# Mutating a minibinder against the penicillinase repressor

The target is the bacterial penicillinase repressor.

Target sequence: MKLPQKEVSAAEWEIIHAVWQADEPITVRQVLDQTYPRGEKAYTTVQTLMNILVEKGFLSRRKQGRLNYYTAAIHREEVLRGSLANIAQRMFQGSWGAMASFLVHSVPLTPEELAELKKTLDEQGGDK

Starting binder sequence: SDQFFRDALHSAEEHGRSLGVDPEVTERALDAIRRARRRGSSPENMEAALRALFRLVWVAARQ

The two are predicted to dock like this:
């Protein structure tokens, strides 16, 4: 499991979320244009933050031609799984089954949320 | 019991901060847990607190 151990700033989270929303590898220019369209941050600031996120393990960087392309190294689903594991441990004595039963019976989940839960539970099967 | 609600509040604060959730969203989840706590330790109020905690986690996952 490649969960990062370092804290992430608010600005860094803005960038991570932009990368997660992209369907393909993304450049610094694209993140800047998408996330800071009114010039809220300079190009070099965004570039520095993205490279810090590579160092922290949240993004991967690959040079292709003349440009660096970034992808998520930790995906939204892995973050959700980590949070659910923490909640299972803290609130359900480590039992994913008890937590899943609670979610299914006691939380009005949207179809999308139910699908995410099912996917997360299937992926949990590797370690219980 | 009251420890359950304290644990839920701690979890909401911890996940809201460490996952970069909008502080306003985190505060709404905390308020929902506090309201459930004030209503008492019934299973229904414990469920309400857990619902608020899980909604916060889903917001973080989608953001």
């Amino acid at each position: 499991m490649k969960l990062p151990q370092k804290e992430v700033s608010a600005a860094e989270w803005e960038i991570i979320h932009a990368v997660w929303q992209a369907d393909e590898p993304i450049t610094v220019r694209q993140v800047l244009d998408q996330t800071y369209p009114r010039g809220e941050k300079a190009y070099t600031t965004v570039q520095t933050l993205m490279n810090i996120l590579v160092e922290k393990g949240f993004l991967s960087r690959r040079k292709q031609g003349r440009l660096n392309y970034y992808t998520a190294a930790i995906h939204r689903e892995e973050v959700l799984r980590g949070s659910l594991a923490n909640i299972a441990q803290r609130m359900f004595q480590g039992s994913w089954g008890a937590m899943a039963s609670f979610l299914v019976h006691s939380v009005p989940l949207t179809p999308e949320e139910l699908a995410e839960l099912k996917k997360t539970l299937d992926e949990q099967g590797g370690d219980k | 019991s009251d420890q359950f609600f304290r644990d839920a509040l701690h979890s909401a604060e911890e996940h809201g901060r460490s996952l970069g959730v909008d502080p306003e969203v985190t505060e709404r989840a905390l308020d929902a847990i506090r309201r459930a706590r004030r209503r008492g330790s019934s299973p229904e109020n414990m469920e309400a607190a857990l619902r608020a905690l899980f909604r916060l986690v889903w917001v973080a996952a989608r953001q």

None of these binders has been made or tested, and every structure and binding effect described is a computed prediction.

## Trial 1: Phe4Tyr

Q: How does Phe4Tyr stack up against the parent sequence, here the starting binder?

A: Far behind it in predicted binding. Phe4, in the binder's first helix, rests against target Met91, whereas the variant has no reliable placement. The added hydroxyl may be too polar for this greasy contact. The parent sequence stays.

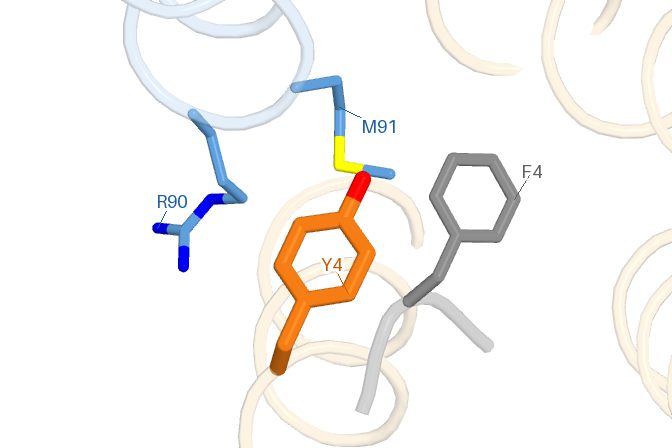
Phe4Tyr laid onto the parent's pose, with the old side chain gray, the new one orange and target Arg90 and Met91 blue. The close-ups each come from a single predicted structure, whose polar contacts are dashed; the description keeps to bonds found in a majority of the models.

## Trial 2: Val57Tyr

Q: Is Val57Tyr predicted to strengthen or weaken binding?

A: It is predicted to weaken it. Val57, in the binder's third helix, lies against target Ser83. The variant's fit is uncertain, perhaps because a large ring lacks room there. Valine is kept.

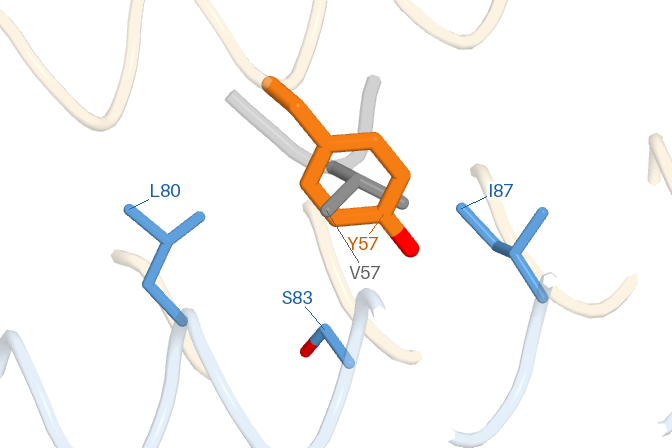
Val57Tyr with target Leu80, Ser83 and Ile87.

## Trial 3: Ala8Leu + Leu19Phe

Q: Would Ala8Leu + Leu19Phe tighten or loosen the grip on the target?

A: Loosen it, by prediction. In the binder's first helix, Ala8 grazes target Met91 and Leu19 meets target Val79. With both enlarged, no dependable binding arrangement emerges. Either could cause crowding, and neither is kept.

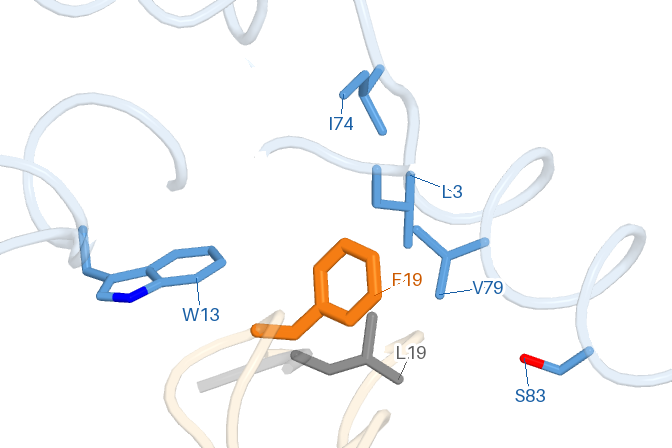
Leu19Phe with target Trp13, Val79 and Ser83.

## Trial 4: Ser11Phe + Glu47Leu

Q: What is the effect of Ser11Phe + Glu47Leu on predicted binding?

A: Strongly negative. The binder's first-helix Ser11 skims target Asn86 and Arg90, and its third-helix Glu47 leans on target Phe102. The new contacts are unclear. A bulky ring may suit Ser11's polar surroundings poorly, but the two effects cannot be separated. Both mutations are dropped.

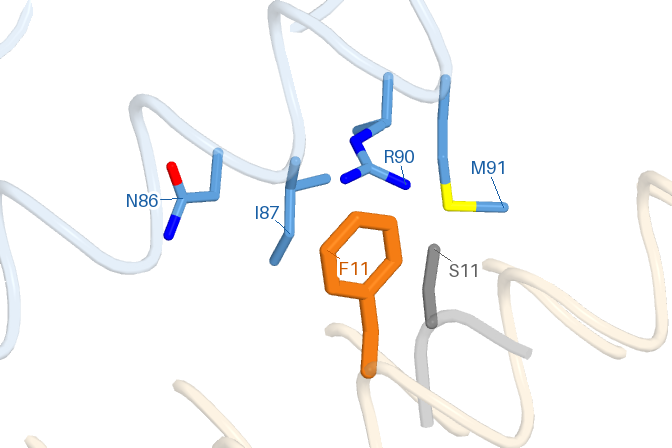
Ser11Phe with target Asn86, Ile87, Arg90 and Met91.

## Trial 5: Glu47Leu + Phe54Leu

Q: Glu47Leu + Phe54Leu would impair recognition of the target. True?

A: True, recognition is predicted to suffer. The binder's third-helix Phe54 nestles among target Leu84, Ile87, Phe92, Met99, Phe102 and Leu103. The variant cannot be placed reliably. Leucine may underfill this hydrophobic pocket, though Glu47Leu could also contribute. The parent sequence stays.

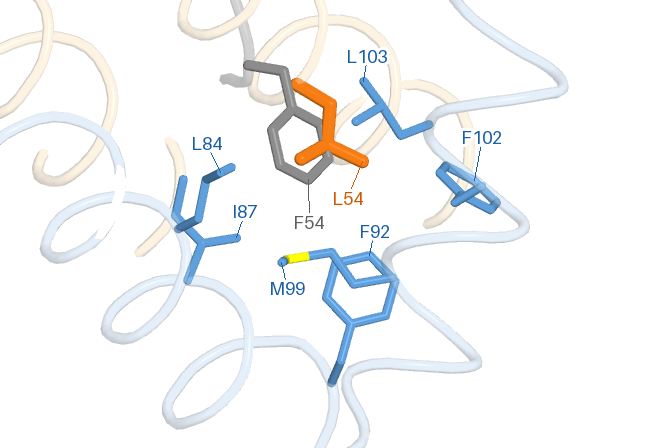
Phe54Leu with target Leu84, Ile87, Phe92, Met99, Phe102 and Leu103.

## Trial 6: Leu19Phe + Glu47Leu

Q: How does Leu19Phe + Glu47Leu compare with the parent sequence?

A: It falls behind in predicted binding. The parent's contacts with target Val79 and Phe102 give way to an uncertain fit. These mutations have appeared only in pairs, so neither can be singled out, and neither is kept.

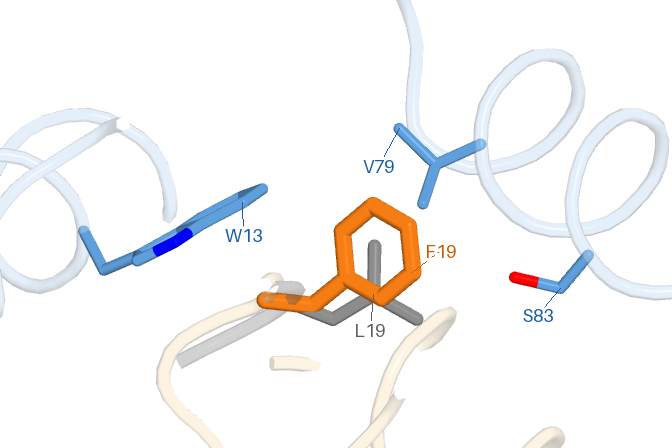
Leu19Phe laid onto the parent's pose, with target Trp13, Val79 and Ser83.

## Trial 7: His10Glu

Q: Is His10Glu expected to strengthen or weaken binding?

A: It is expected to strengthen it. His10, in the binder's first helix, only brushes target Arg90, while glutamate lies against it and forms a salt bridge. Pairing opposite charges probably explains the gain. This variant becomes the parent sequence.

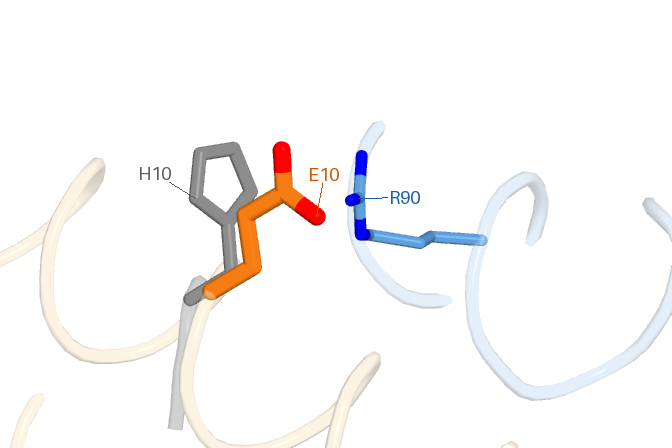
His10Glu with target Arg90.

## Trial 8: Trp58Ala

Q: Would Trp58Ala tighten or loosen the modelled grip?

A: Tighten it. The binder's third-helix Trp58 touches target Leu84, Leu109, Glu113 and Leu117, whereas alanine reaches only Glu113. Elsewhere, binder Ser11 gains a hydrogen bond to target Arg90, and binder Leu19 meets target Ser83. Binder Arg51 gains contact with target Phe102 but loses its hydrogen bond to the backbone of target Ser106.

Removing the bulky ring may let the helices settle more comfortably, so a side chain with broad contacts is not always an asset. Trp58Ala joins His10Glu in the parent sequence.

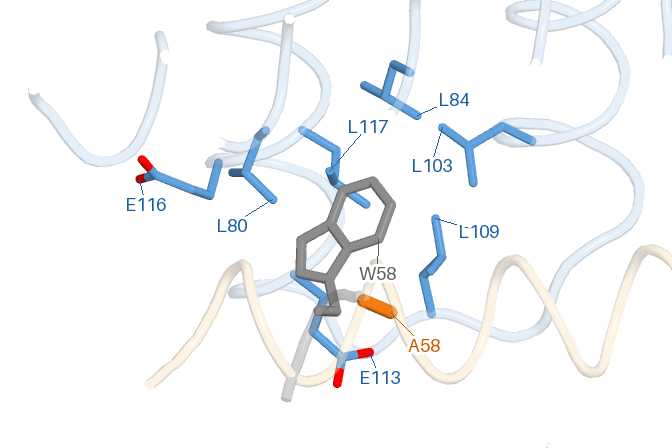
Trp58Ala with target Leu84, Leu109, Glu113 and Leu117.

## Trial 9: Leu50Phe

Q: In brief, what does Leu50Phe do to predicted binding?

A: The effect is strongly negative. The binder's third-helix Leu50 fits against target Met91, Phe92 and Phe102, and the variant has no convincing placement. Both side chains are hydrophobic, so size or shape is the likely problem. Leucine stays.

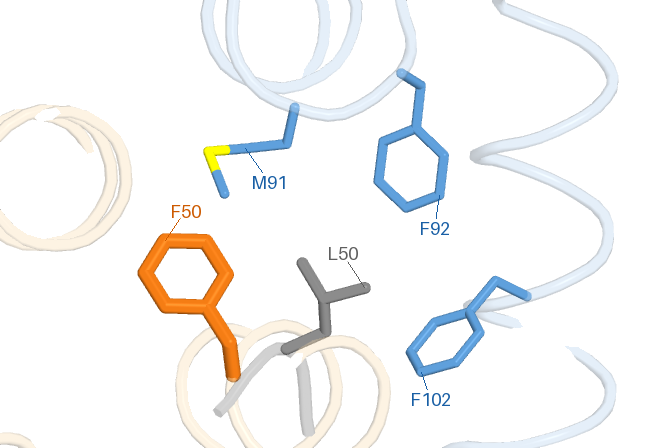
Leu50Phe laid onto the parent's pose, with target Met91, Phe92 and Phe102.

## Trial 10: Arg51His

Q: Arg51His would impair recognition of the target. True?

A: True, and the predicted loss is large. The binder's third-helix Arg51 contacts target Phe102, Ser106 and Val107. Histidine keeps these, adding target Pro108 and a hydrogen bond to the Ser106 backbone. However, binder Ser11 loses its hydrogen bond to target Arg90, and binder Gln63 its contact with target His17. These changes do not readily explain so large a drop. Arginine stays.

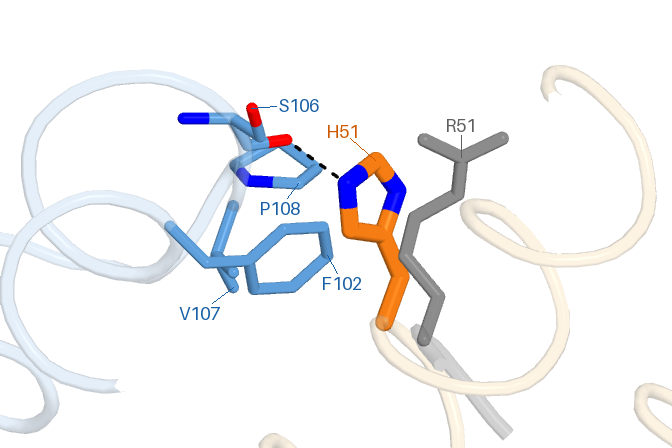
Arg51His with target Phe102, Ser106, Val107 and Pro108.

## Trial 11: Glu47Lys

Q: How does Glu47Lys stack up against the parent sequence?

A: Roughly level in predicted binding. Either side chain rests on target Phe102, suggesting that the sign of the charge matters little here. The backbone of binder Arg17 gains a hydrogen bond to target Trp13, while binder Ala61 and Gln63 lose contact with target Glu116 and His17, respectively. The parent sequence keeps glutamate.

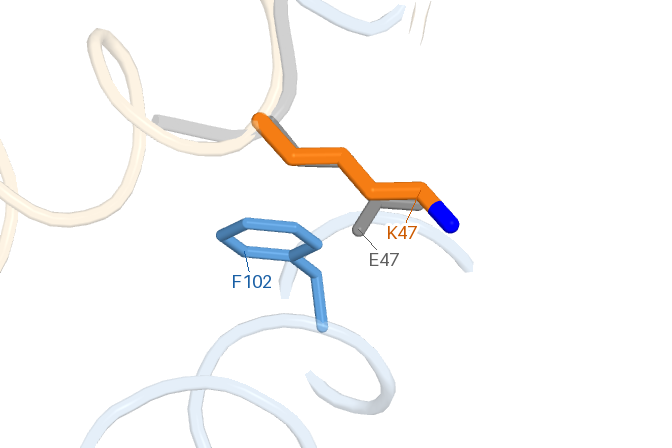
Glu47Lys with target Phe102.

## Trial 12: Ala8Phe

Q: Is Ala8Phe predicted to strengthen or weaken binding?

A: It is predicted to weaken it greatly. Binder Ala8 just reaches target Met91, and with phenylalanine the complex is poorly defined. The position probably has little spare room, which also fits the result of the pair containing Ala8Leu. Alanine stays.

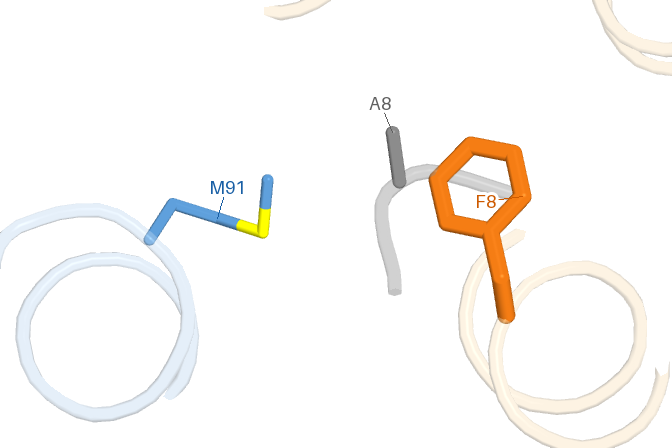
Ala8Phe laid onto the parent's pose, with target Met91.

## Trial 13: Phe4Ser

Q: Would Phe4Ser tighten or loosen the computed grip?

A: Loosen it sharply. The binder gives up the ring that covers target Met91, and no trustworthy arrangement results. Small, polar serine presumably cannot replace that hydrophobic surface. The mutation is dropped.

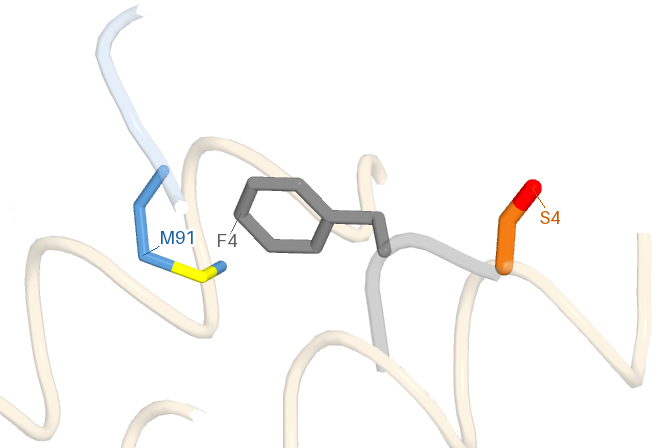
Phe4Ser laid onto the parent's pose, with target Met91.

## Trial 14: His15Ile + Gln63Ser

Q: What is the predicted effect of His15Ile + Gln63Ser on binding?

A: Positive. The binder's first-helix His15 hydrogen-bonds to target Ser83 and Asn86 and touches Ile87, while isoleucine simply rests on Ser83. At the binder's tail, Gln63 hydrogen-bonds to target His17 and, through its backbone, to target Arg76. Serine only grazes Arg76.

Binder Ser18 now meets target Trp13, and the backbones of binder Ser18 and Leu19 bond to target His17 and Arg76, respectively. Binder Asp7, Leu19 and Ala61 lose their respective packing against target Met91, Ser83 and Leu80. The new backbone bonds may outweigh the losses, but neither mutation can take the credit alone. Both enter the parent sequence.

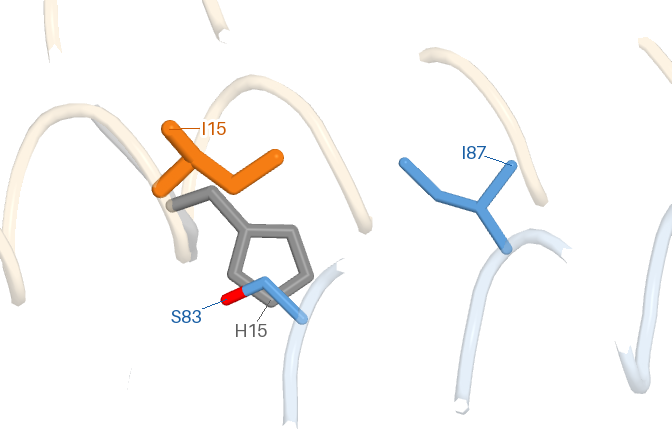
His15Ile with target Ser83 and Ile87, the old binder laid onto the new pose.

## Trial 15: Ser11Ala

Q: Ser11Ala would impair recognition of the target. True?

A: Not true, as predicted recognition stays about steady. Binder Ser11 now only skims target Ile87 and Met91, and alanine skims Ile87, so the hydroxyl seems dispensable. Binder Leu19 gains contact with target Trp20, while binder Leu53 loses target Met91. The parent sequence keeps serine.

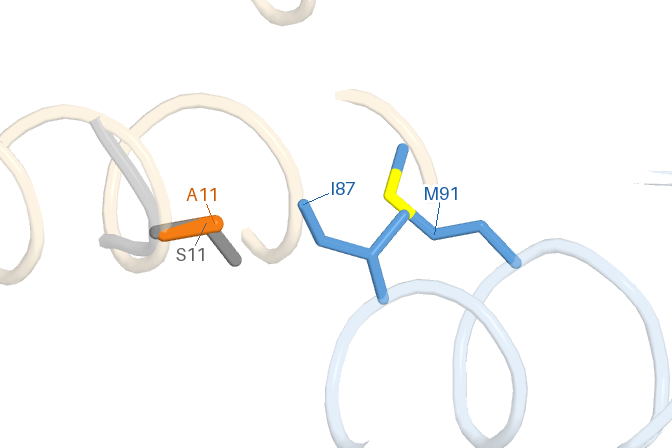
Ser11Ala with target Ile87 and Met91.

## Trial 16: Phe4Arg

Q: Where does Phe4Arg stand against the parent sequence?

A: Far behind it in predicted binding. Binder Phe4 lies on target Met91, but arginine finds no lasting partner. The binder shifts, and its Glu10 loses the salt bridge to target Arg90. As with tyrosine and serine, a more polar replacement seems ill suited here. Phenylalanine stays.

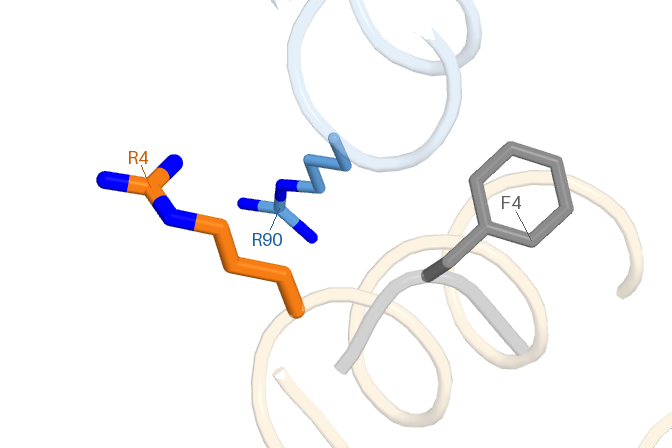
Phe4Arg with target Arg90, the old binder laid onto the new pose.

## Trial 17: Ile15His + Ala61Leu

Q: Is Ile15His + Ala61Leu expected to strengthen or weaken binding?

A: It is expected to weaken it. The binder's restored His15 regains hydrogen bonds to target Ser83 and Asn86 and contact with Ile87. In the binder's third helix, Ala61 only brushes target Leu80, Glu116 and Leu117, while leucine presses against these and Glu113.

The backbone of binder Gly20 gains a hydrogen bond to target His17, but binder Arg51, Leu53 and Ala58 lose target Val107, Met91 and Glu113, respectively. Local gains may come at the expense of the wider fit, though either mutation could be responsible. Neither is kept.

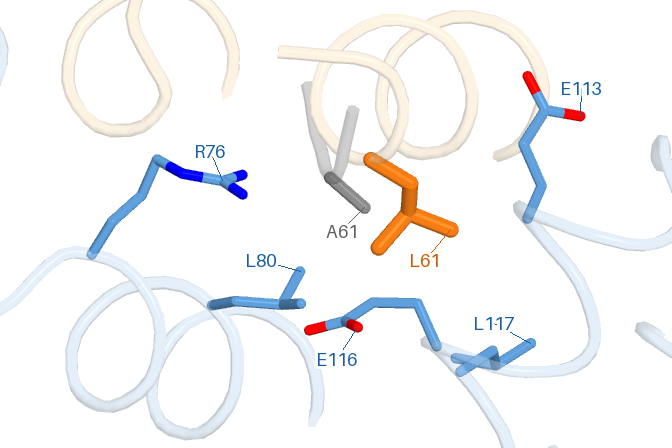
Ala61Leu with target Leu80, Glu113, Glu116 and Leu117.

## What this target wants from a binder

The best design carries His10Glu + His15Ile + Trp58Ala + Gln63Ser. Its predicted binding is far better than the starting binder's, and its interface is modelled with confidence.

Final sequence: SDQFFRDALESAEEIGRSLGVDPEVTERALDAIRRARRRGSSPENMEAALRALFRLVAVAARS

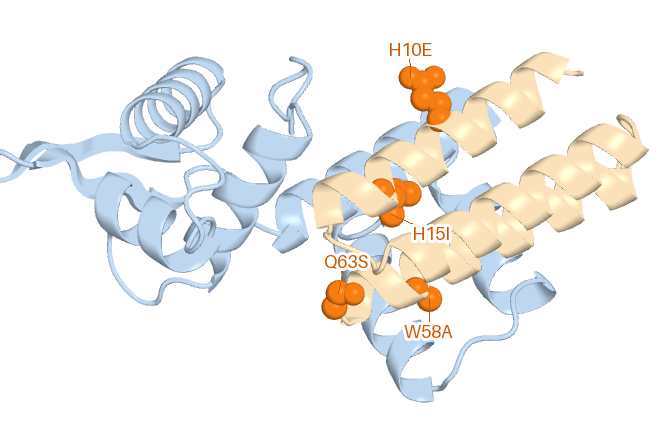
The whole final complex, with the target pale blue, the binder pale orange and the side chains that differ from the start as orange spheres.

The predictions favor a closely fitted hydrophobic center. Binder Phe4 covers target Met91, binder Leu50 meets target Met91, Phe92 and Phe102, and binder Phe54 fills the pocket around target Ile87, Met99 and Leu103. Single mutations support Phe4 and Leu50, while the case for Phe54 rests on its contacts and a paired trial.

Around that center, they favor glutamate at binder position 10 to pair with target Arg90, arginine over histidine at 51, and alanine over tryptophan at 58. Binder Ile15 and Ser63 are favored together, accompanied by backbone bonds to target His17 and Arg76. Binder position 47 accepts glutamate or lysine, and position 11 serine or alanine.

The predictions argue against more polar side chains at binder position 4 and against aromatic bulk at 8, 50 and 57. Extra contacts at a mutated position are a poor guide by themselves, and should be weighed against the fit of the whole interface.